Biochemist: The target is thymidylate kinase from a Chloroflexota bacterium.

Its sequence is MAVTRGLLISIEGGEGAGKSALSKALLAHFDVRGLRVRAVREPGGTRIGERIREVLLYGRELSLTPETEALLFSAARAQLTQEVVRPALYSGTHVVADRFFDSTLAYQGYGHGVDLDRLRAMTRLAVGELVPDITFLLDLSVEQARSRTGKRAPTWDRFESRDEDFHERVRQGYLRLAREEPKRWIVLDASMPETKLAQLVAARVDEELARHSNRIPTRQ

The starting 63-residue minibinder is QDTFDIDENDPKYKQAKEILREKRRRYLNAGGDDDDDDFLGYFDPDDPDDVRIFAFALMLAAQ

Structure prediction before any mutation:
């Protein structure tokens, strides 16, 4: 008995870009068509991943280095990939990841300046050759993202200027990653209506499903 | 910020809510089947925004 391998779809973007609503729209899209689907949580989704999540949550108080953060995210990702993602895909279950390894390249790499070649080697260790079939980038300007959080001047004056520089590097980092792999990445203007974004994502996923309707999972 | 804007009296909204309620009912009766856990935890039939997102997916599938 052969089943078509599930699709791995990741959603990327800065804070306030609307990834949660789009993730739900995509999950609903699969479900209403009778296709098996699940979401994965990073860091998390495995027993060790949930412990690593706790460390990363408290690490904001401990001022973790970007290298430490990248290693911890990658460790959680390695376990999630082997324990959850690969088995799901092999059984024909589609996987939606709200962020995947590209977030580490964007944030720790382009944002914090960690060496990209080392982060790519770390990623290869964590996920092997697994790459999302589609990565949707919800691209939103830093100013528009700030406006969506409802945070305005008094509480953000000094830190927001420096935070904006960081977030602009992350945004430009994502755009560079997308240009380097144009067949995998779909850049979406996140200022568009959510219904239009959901339509575009649904259409692109349907195209990919049609191309891969007879794909057989490779477990070996 | 534009949202999924389906009236609560729209037949697709009511359909979506009924589907989500039935999925939750089956999940609870089965004691939390692991295979269905992640999806059912994502959509709350008592959350109008979740119902609207699911209803929109139904509308797209009908095209």

Where do they meet?

Structural biologist: Mainly on two target helices, spanning Ala21 to Val32 and Glu194 to Ala202, and a neighbouring strand. The binder's second helix lies against both helices, flanked by loop aromatics. No experiments stand behind these structures or outcomes; all are predictions.

Biochemist: Is the binder mutant Phe4His/Asp38Ser/Ile53Val predicted to improve on the start?

Structural biologist: No, it is roughly equal, so the start stays. Loop residue Phe4 rests against the target's Glu194, Thr195 and Ala198, whereas histidine finds no lasting partner. Ser38 trades a salt bridge to target Arg38 for a hydrogen bond to target Ala39's backbone, and the shorter Val53 loses target Ala25. The contacts don't explain why these losses cost so little.

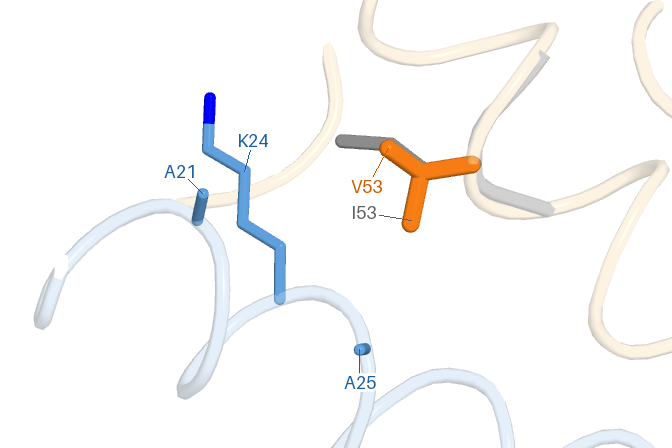
Ile53Val beside target Ala21, Lys24 and Ala25, with the old side chain gray, the new one orange and target residues blue. The close-ups each come from a single predicted structure, whose polar contacts are dashed; the text goes by what most predictions agree on, which may be fewer bonds.

Biochemist: With Lys23Ala/Tyr42His/Ala57Leu, would predicted binding get stronger?

Structural biologist: No, it would weaken sharply, leaving no reliable placement. Alanine removes Lys23's salt bridge to target Asp31, and histidine replaces a loop ring lying against target Leu27 and Ala39. Ala57 faces target Ala28 and Val32, where leucine may not fit, though any of these swaps could be responsible.

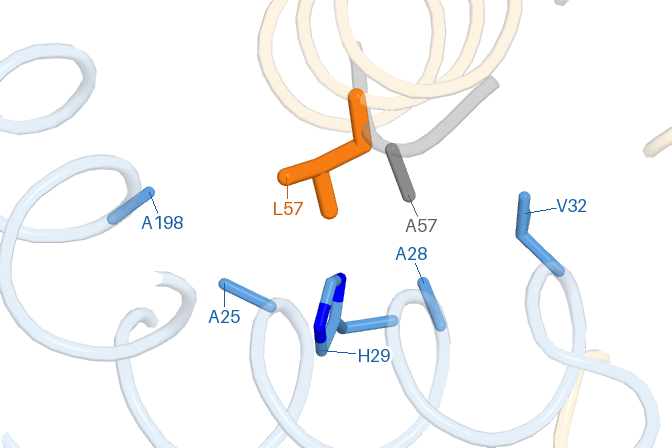
Ala57Leu among target Ala25, Ala28, His29, Val32 and Ala198.

Biochemist: True or false: Asp35Arg/Phe54Tyr is expected to cost binding.

Structural biologist: True, a great deal, and the binder's position becomes uncertain. Loop residue Asp35 has no steady partner, while Phe54, on the second helix, covers target Ala28, Asp31 and Val32. Those contacts don't explain so large a loss.

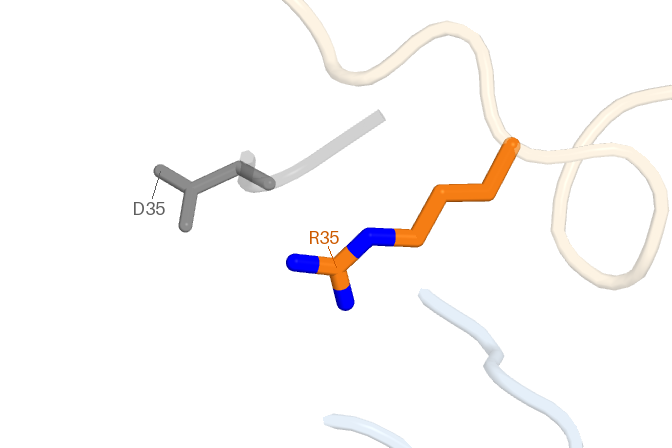
Asp35Arg, with the mutant laid onto the earlier design's pose.

Biochemist: Does Asp34Glu/Asp35Arg/Leu40Val help or harm predicted binding?

Structural biologist: It helps, and becomes the best design so far. None of these loop residues holds the target before or after, so the effect may be indirect, through loop shape or charge. Elsewhere, binder Ile53 gains target Ala21, and binder Asp38 stops nestling against target Arg38. Evidently Arg35 can be tolerated.

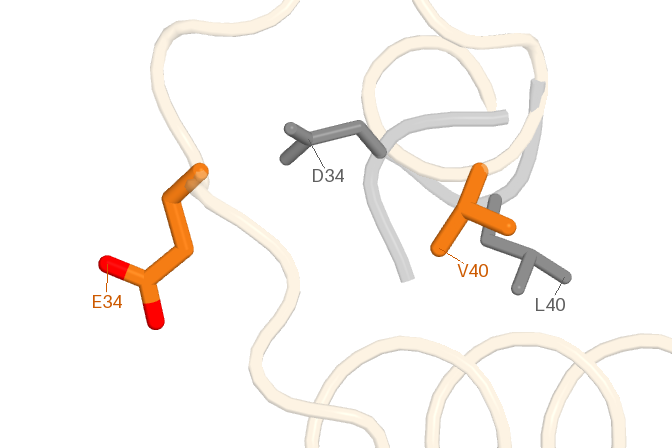
The binder swaps Leu40Val and Asp34Glu.

Biochemist: With those swaps carried forward, is Asp2Lys/Ile53Trp/Phe56Gln a predicted improvement?

Structural biologist: No, a step backward. Trp53 reaches further, to target Glu194 and Ala198, but binder Phe4 loses those same residues, suggesting competition for space. Gln56 hydrogen-bonds to target Thr195's backbone but gives up the ring's contact with target Ala198 and Gln199. Lys2 leaves target Pro193.

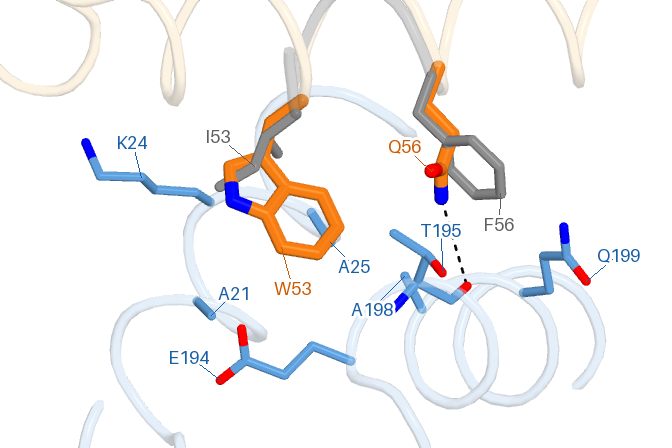
Ile53Trp and Phe56Gln near target Lys24, Glu194, Thr195, Ala198 and Gln199.

Biochemist: Would Phe4Trp/Phe43Tyr/Leu58Tyr strengthen modelled binding?

Structural biologist: No, it would weaken instead. Trp4 keeps its partners and adds a hydrogen bond to target Glu194, and Tyr58 still meets target Val32. Loop residue 43, however, leaves target Leu27 and Ala28 while hydrogen-bonding to target Lys24's backbone. The polar gains may not repay the lost nonpolar contact.

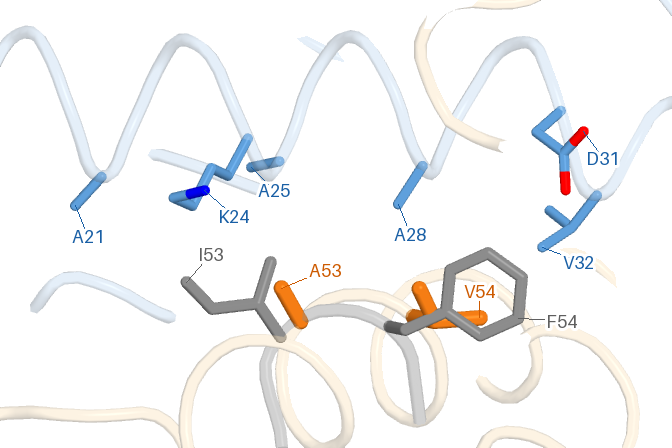
Phe54Val and Ile53Ala are the subject of this view, with target Lys24, Ala28, Asp31 and Val32.

Biochemist: Step back to the mutant just before that one, Asp50Glu/Ile53Ala/Phe54Val. True or false: it costs predicted binding.

Structural biologist: True, heavily, with no dependable pose. Ile53 and Phe54 together cover the target helix from Ala21 to Val32, and shrinking both probably strips away hydrophobic contact. Glutamate also lengthens the side chain that salt-bridges to target Lys24. Neither this mutant nor Phe4Trp/Phe43Tyr/Leu58Tyr is carried forward.

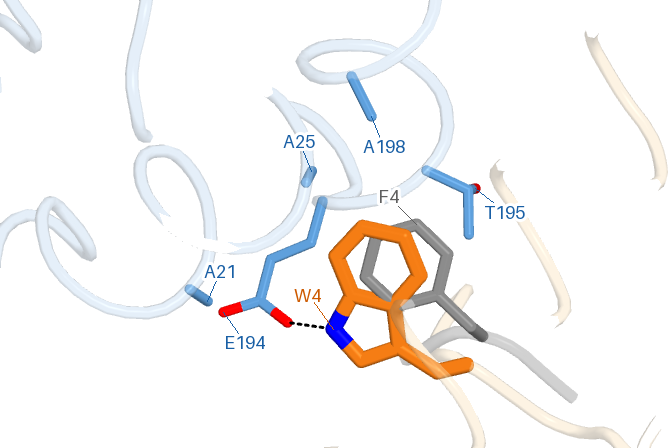
Phe4Trp beside target Glu194, Thr195 and Ala198.

Biochemist: Plainly, does Phe39Tyr/Tyr42Leu/Phe43Asn help or harm?

Structural biologist: It harms predicted binding. The original loop rings gather around target Leu27. Afterwards Tyr39 disengages, Leu42 only grazes the surface, and Asn43 offers just a hydrogen bond to target Lys24's backbone. Breaking up this hydrophobic cluster is the likely cost.

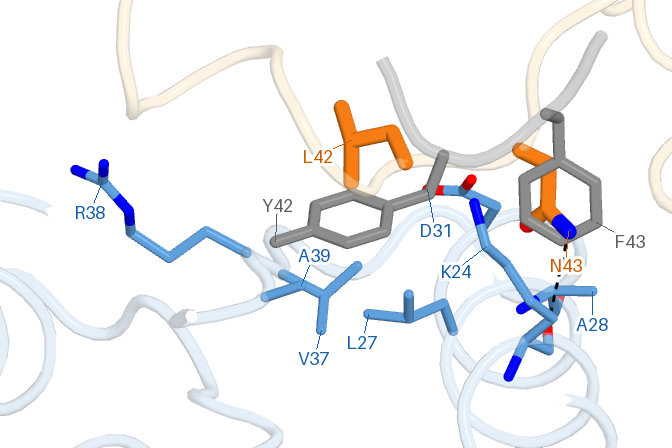
Tyr42Leu and Phe43Asn near target Lys24, Leu27, Ala28, Val37 and Ala39.

Biochemist: Is Gln1Arg/Phe56Tyr/Ala61Leu predicted to beat the best design so far?

Structural biologist: No, it is about level and isn't kept. Tyr56 preserves the ring's contacts and hydrogen-bonds to target Gln199, while Leu61 settles against target Val32 and Arg33. Position 1 loses a faint touch on target Pro193, and binder Ile53 loses target Ala21, so gains and losses may cancel.

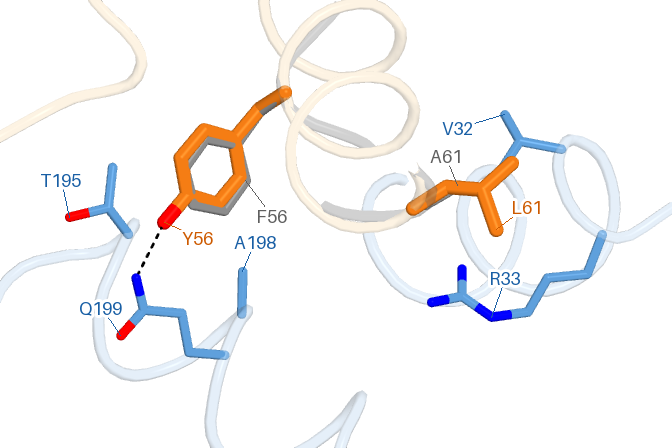
Phe56Tyr and Ala61Leu with target Val32, Arg33, Thr195, Ala198 and Gln199.

Biochemist: If the binder carried Asn9Asp/Gln15Glu, would it bind more strongly?

Structural biologist: No, predicted binding would stay about the same. These swaps add negative charge in a loop and the first helix, at positions that engage the target neither before nor after. They aren't kept.

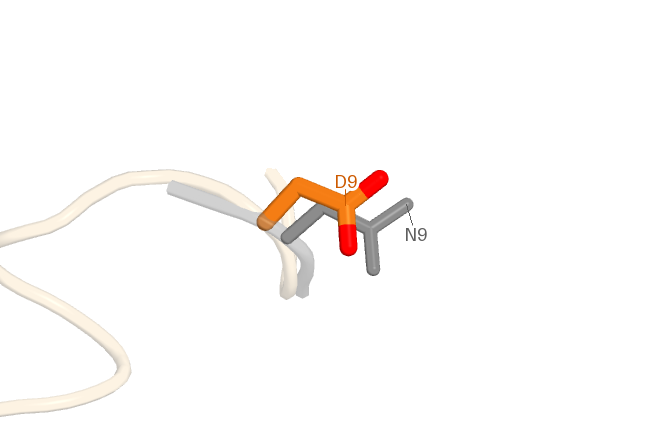
The binder swap Asn9Asp.

Biochemist: True or false: Phe43Gln/Phe54His would lose computed binding.

Structural biologist: True, by a wide margin, and no trustworthy pose emerges. Both phenylalanines border target Ala28, with Phe43 also against target Leu27 and Phe54 against target Val32. Polar replacements probably suit this greasy patch poorly.

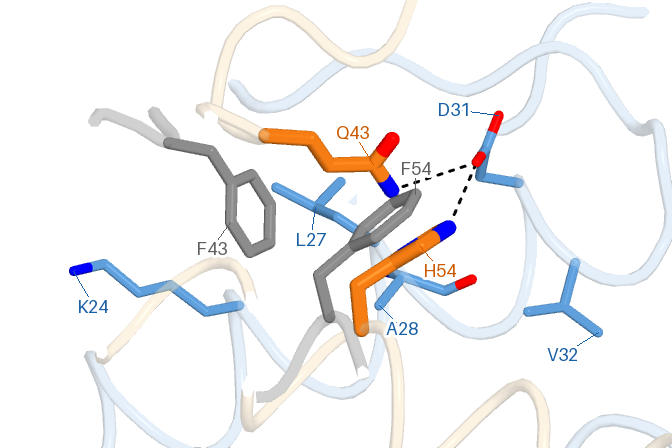
Phe54His and Phe43Gln beside target Lys24, Leu27, Ala28, Asp31 and Val32.

Biochemist: Does Asp2Pro/Asp37Phe/Phe54Met help or harm?

Structural biologist: It greatly harms predicted binding. Pro2 loses target Pro193, Phe37 loses light contact with target Ala39 and Arg41, and Met54 retains only target Ala28. The binder shifts, and its Phe39 leaves target Leu27 and Asp31. A ring at 54 may help seat that loop, though the swap isn't isolated.

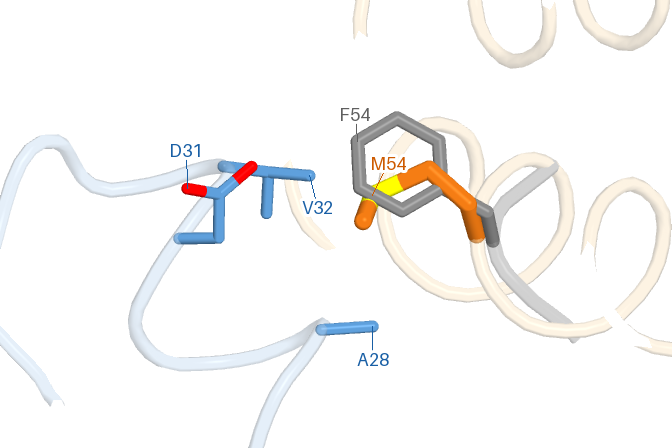
Phe54Met with target Ala28, Asp31 and Val32.

Biochemist: Is Asp37Gln/Phe39Arg/Ile53Ala expected to be an improvement?

Structural biologist: No, it does worse. Gln37 and Arg39 hold nothing steadily, so Phe39's contact with target Leu27 and Asp31 is gone. Ala53 merely brushes target Ala28, where isoleucine spans target Ala21, Lys24 and Ala25. Binder Tyr42 gains contacts along the target strand, apparently too little compensation.

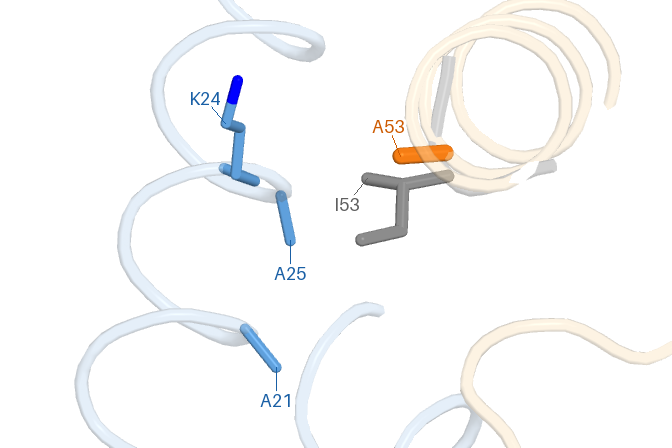
Ile53Ala beside target Ala21, Lys24 and Ala25.

Biochemist: Would Asp2Asn/Asp37Gly tighten predicted binding?

Structural biologist: No, it would hardly change, so neither is kept. Asn2 exchanges target Pro193 for a glancing touch on Glu194, and position 37 still only skims the target. Binder Asp36 gains a backbone hydrogen bond to target Arg38. Both replaced carboxylates seem dispensable.

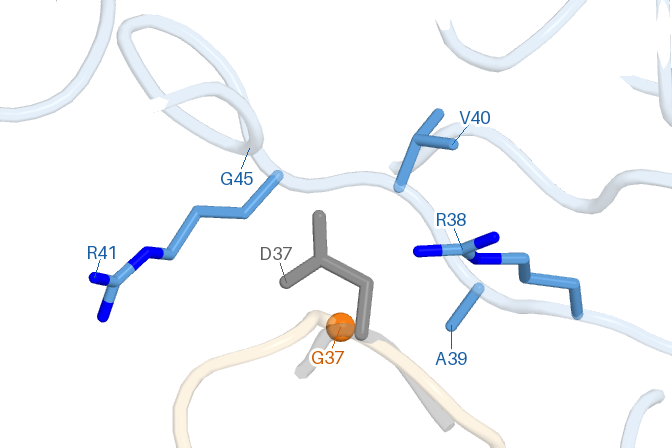
Asp37Gly near target Arg38, Ala39 and Arg41.

Biochemist: True or false: Phe54Leu/Phe56Trp/Ala57Asp would reduce modelled binding.

Structural biologist: True, severely, and the binder cannot be placed reliably. Aspartate puts a charge where alanine meets the nonpolar target Ala28 and Val32, which is probably costly. Losing the ring at 54, or enlarging the one facing target Thr195, Ala198 and Gln199, may contribute.

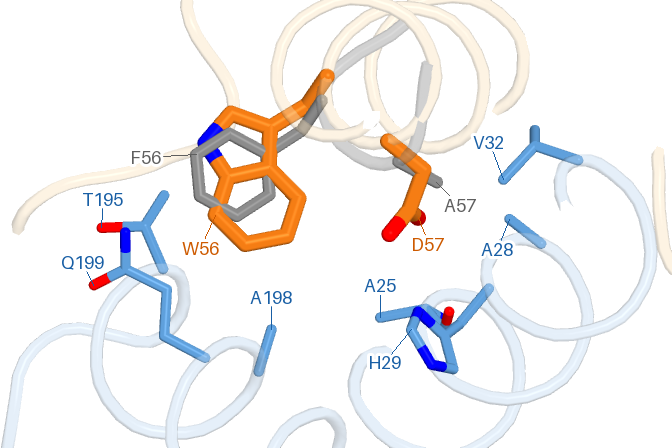
Ala57Asp and Phe56Trp among target Ala28, Val32, Thr195, Ala198 and Gln199.

Biochemist: Does Phe54Tyr/Met59Ile help or harm?

Structural biologist: It helps predicted binding and becomes the best design so far. Tyr54 keeps the ring against target Ala28, Asp31 and Val32 and adds a hydrogen bond to Asp31. That plausibly explains the gain, although position 59, without steady target contact either way, could act indirectly. The same tyrosine fares badly in Asp35Arg/Phe54Tyr, and Arg35 is present here too, so the surrounding sequence seems to matter.

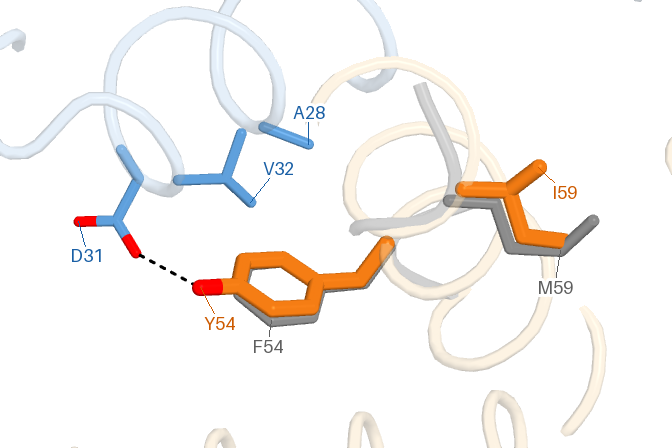
Phe54Tyr and Met59Ile with target Ala28, Asp31 and Val32.

Biochemist: Building on that, is Lys12Ala/Leu28Asp a predicted improvement?

Structural biologist: No, roughly equal, and it isn't kept. Both positions lie on the binder's first helix and have no lasting target partner with either side chain, which probably explains the indifference.

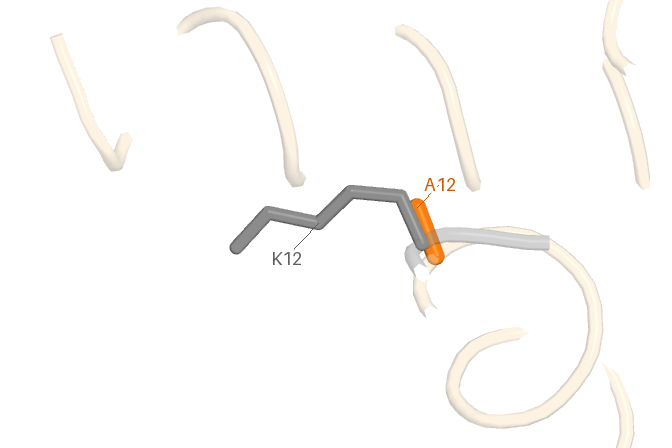
The binder swap Lys12Ala.

Biochemist: With Phe43Leu/Tyr54Trp, would computed binding get stronger?

Structural biologist: No, it would be far weaker. Leu43 keeps target Lys24 but loses Leu27 and Ala28. Trp54 still hydrogen-bonds to target Asp31 but no longer lies against it, and binder Phe39 loses target Leu27 and Asp31. The hydrogen bond apparently cannot make up for a disrupted aromatic cluster.

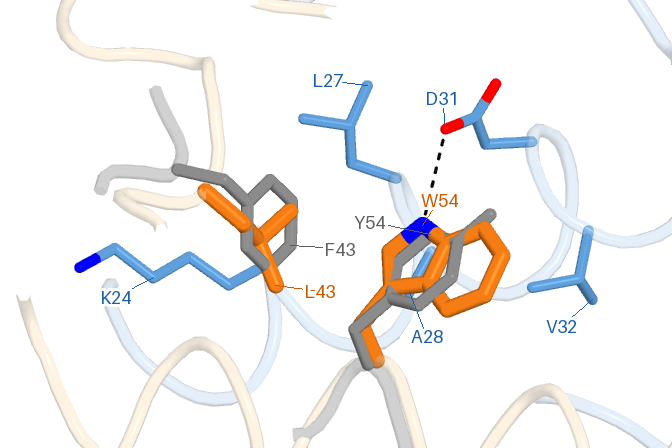
Tyr54Trp and Phe43Leu beside target Lys24, Leu27, Ala28, Asp31 and Val32.

Biochemist: Which design is best overall?

Structural biologist: The one carrying Asp34Glu/Asp35Arg/Leu40Val/Phe54Tyr/Met59Ile, which is predicted to bind better than the start, with a confidently modelled interface.

Its sequence is QDTFDIDENDPKYKQAKEILREKRRRYLNAGGDERDDDFVGYFDPDDPDDVRIYAFALILAAQ

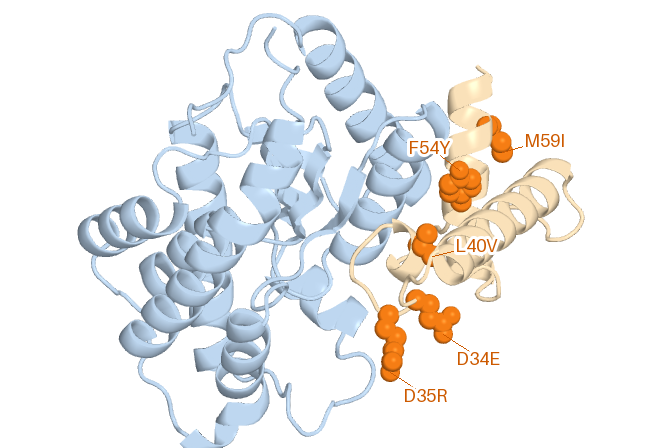
The whole final complex, with the target pale blue, the binder pale orange and side chains that differ from the start as orange spheres.

Biochemist: What does this target want from a binder?

Structural biologist: The predictions favor aromatic cover over the target's Leu27, Ala28 and Val32, supplied by binder Phe39, Tyr42, Phe43 and a phenylalanine or tyrosine at 54. In a suitable background, that tyrosine also hydrogen-bonds to target Asp31. Along the binder's second helix they favor a branched aliphatic residue at 53, phenylalanine or tyrosine at 56, and a small alanine at 57. Around this core, binder Lys23 and Asp50 form salt bridges with target Asp31 and Lys24, respectively.

Because the swaps come in groups, these preferences are inferences. The predictions argue against removing the loop rings or making them more polar, putting aliphatic residues, histidine or tryptophan at 54, using alanine or tryptophan at 53, and adding bulk or charge at 57. New hydrogen bonds look most useful when the existing hydrophobic contacts survive.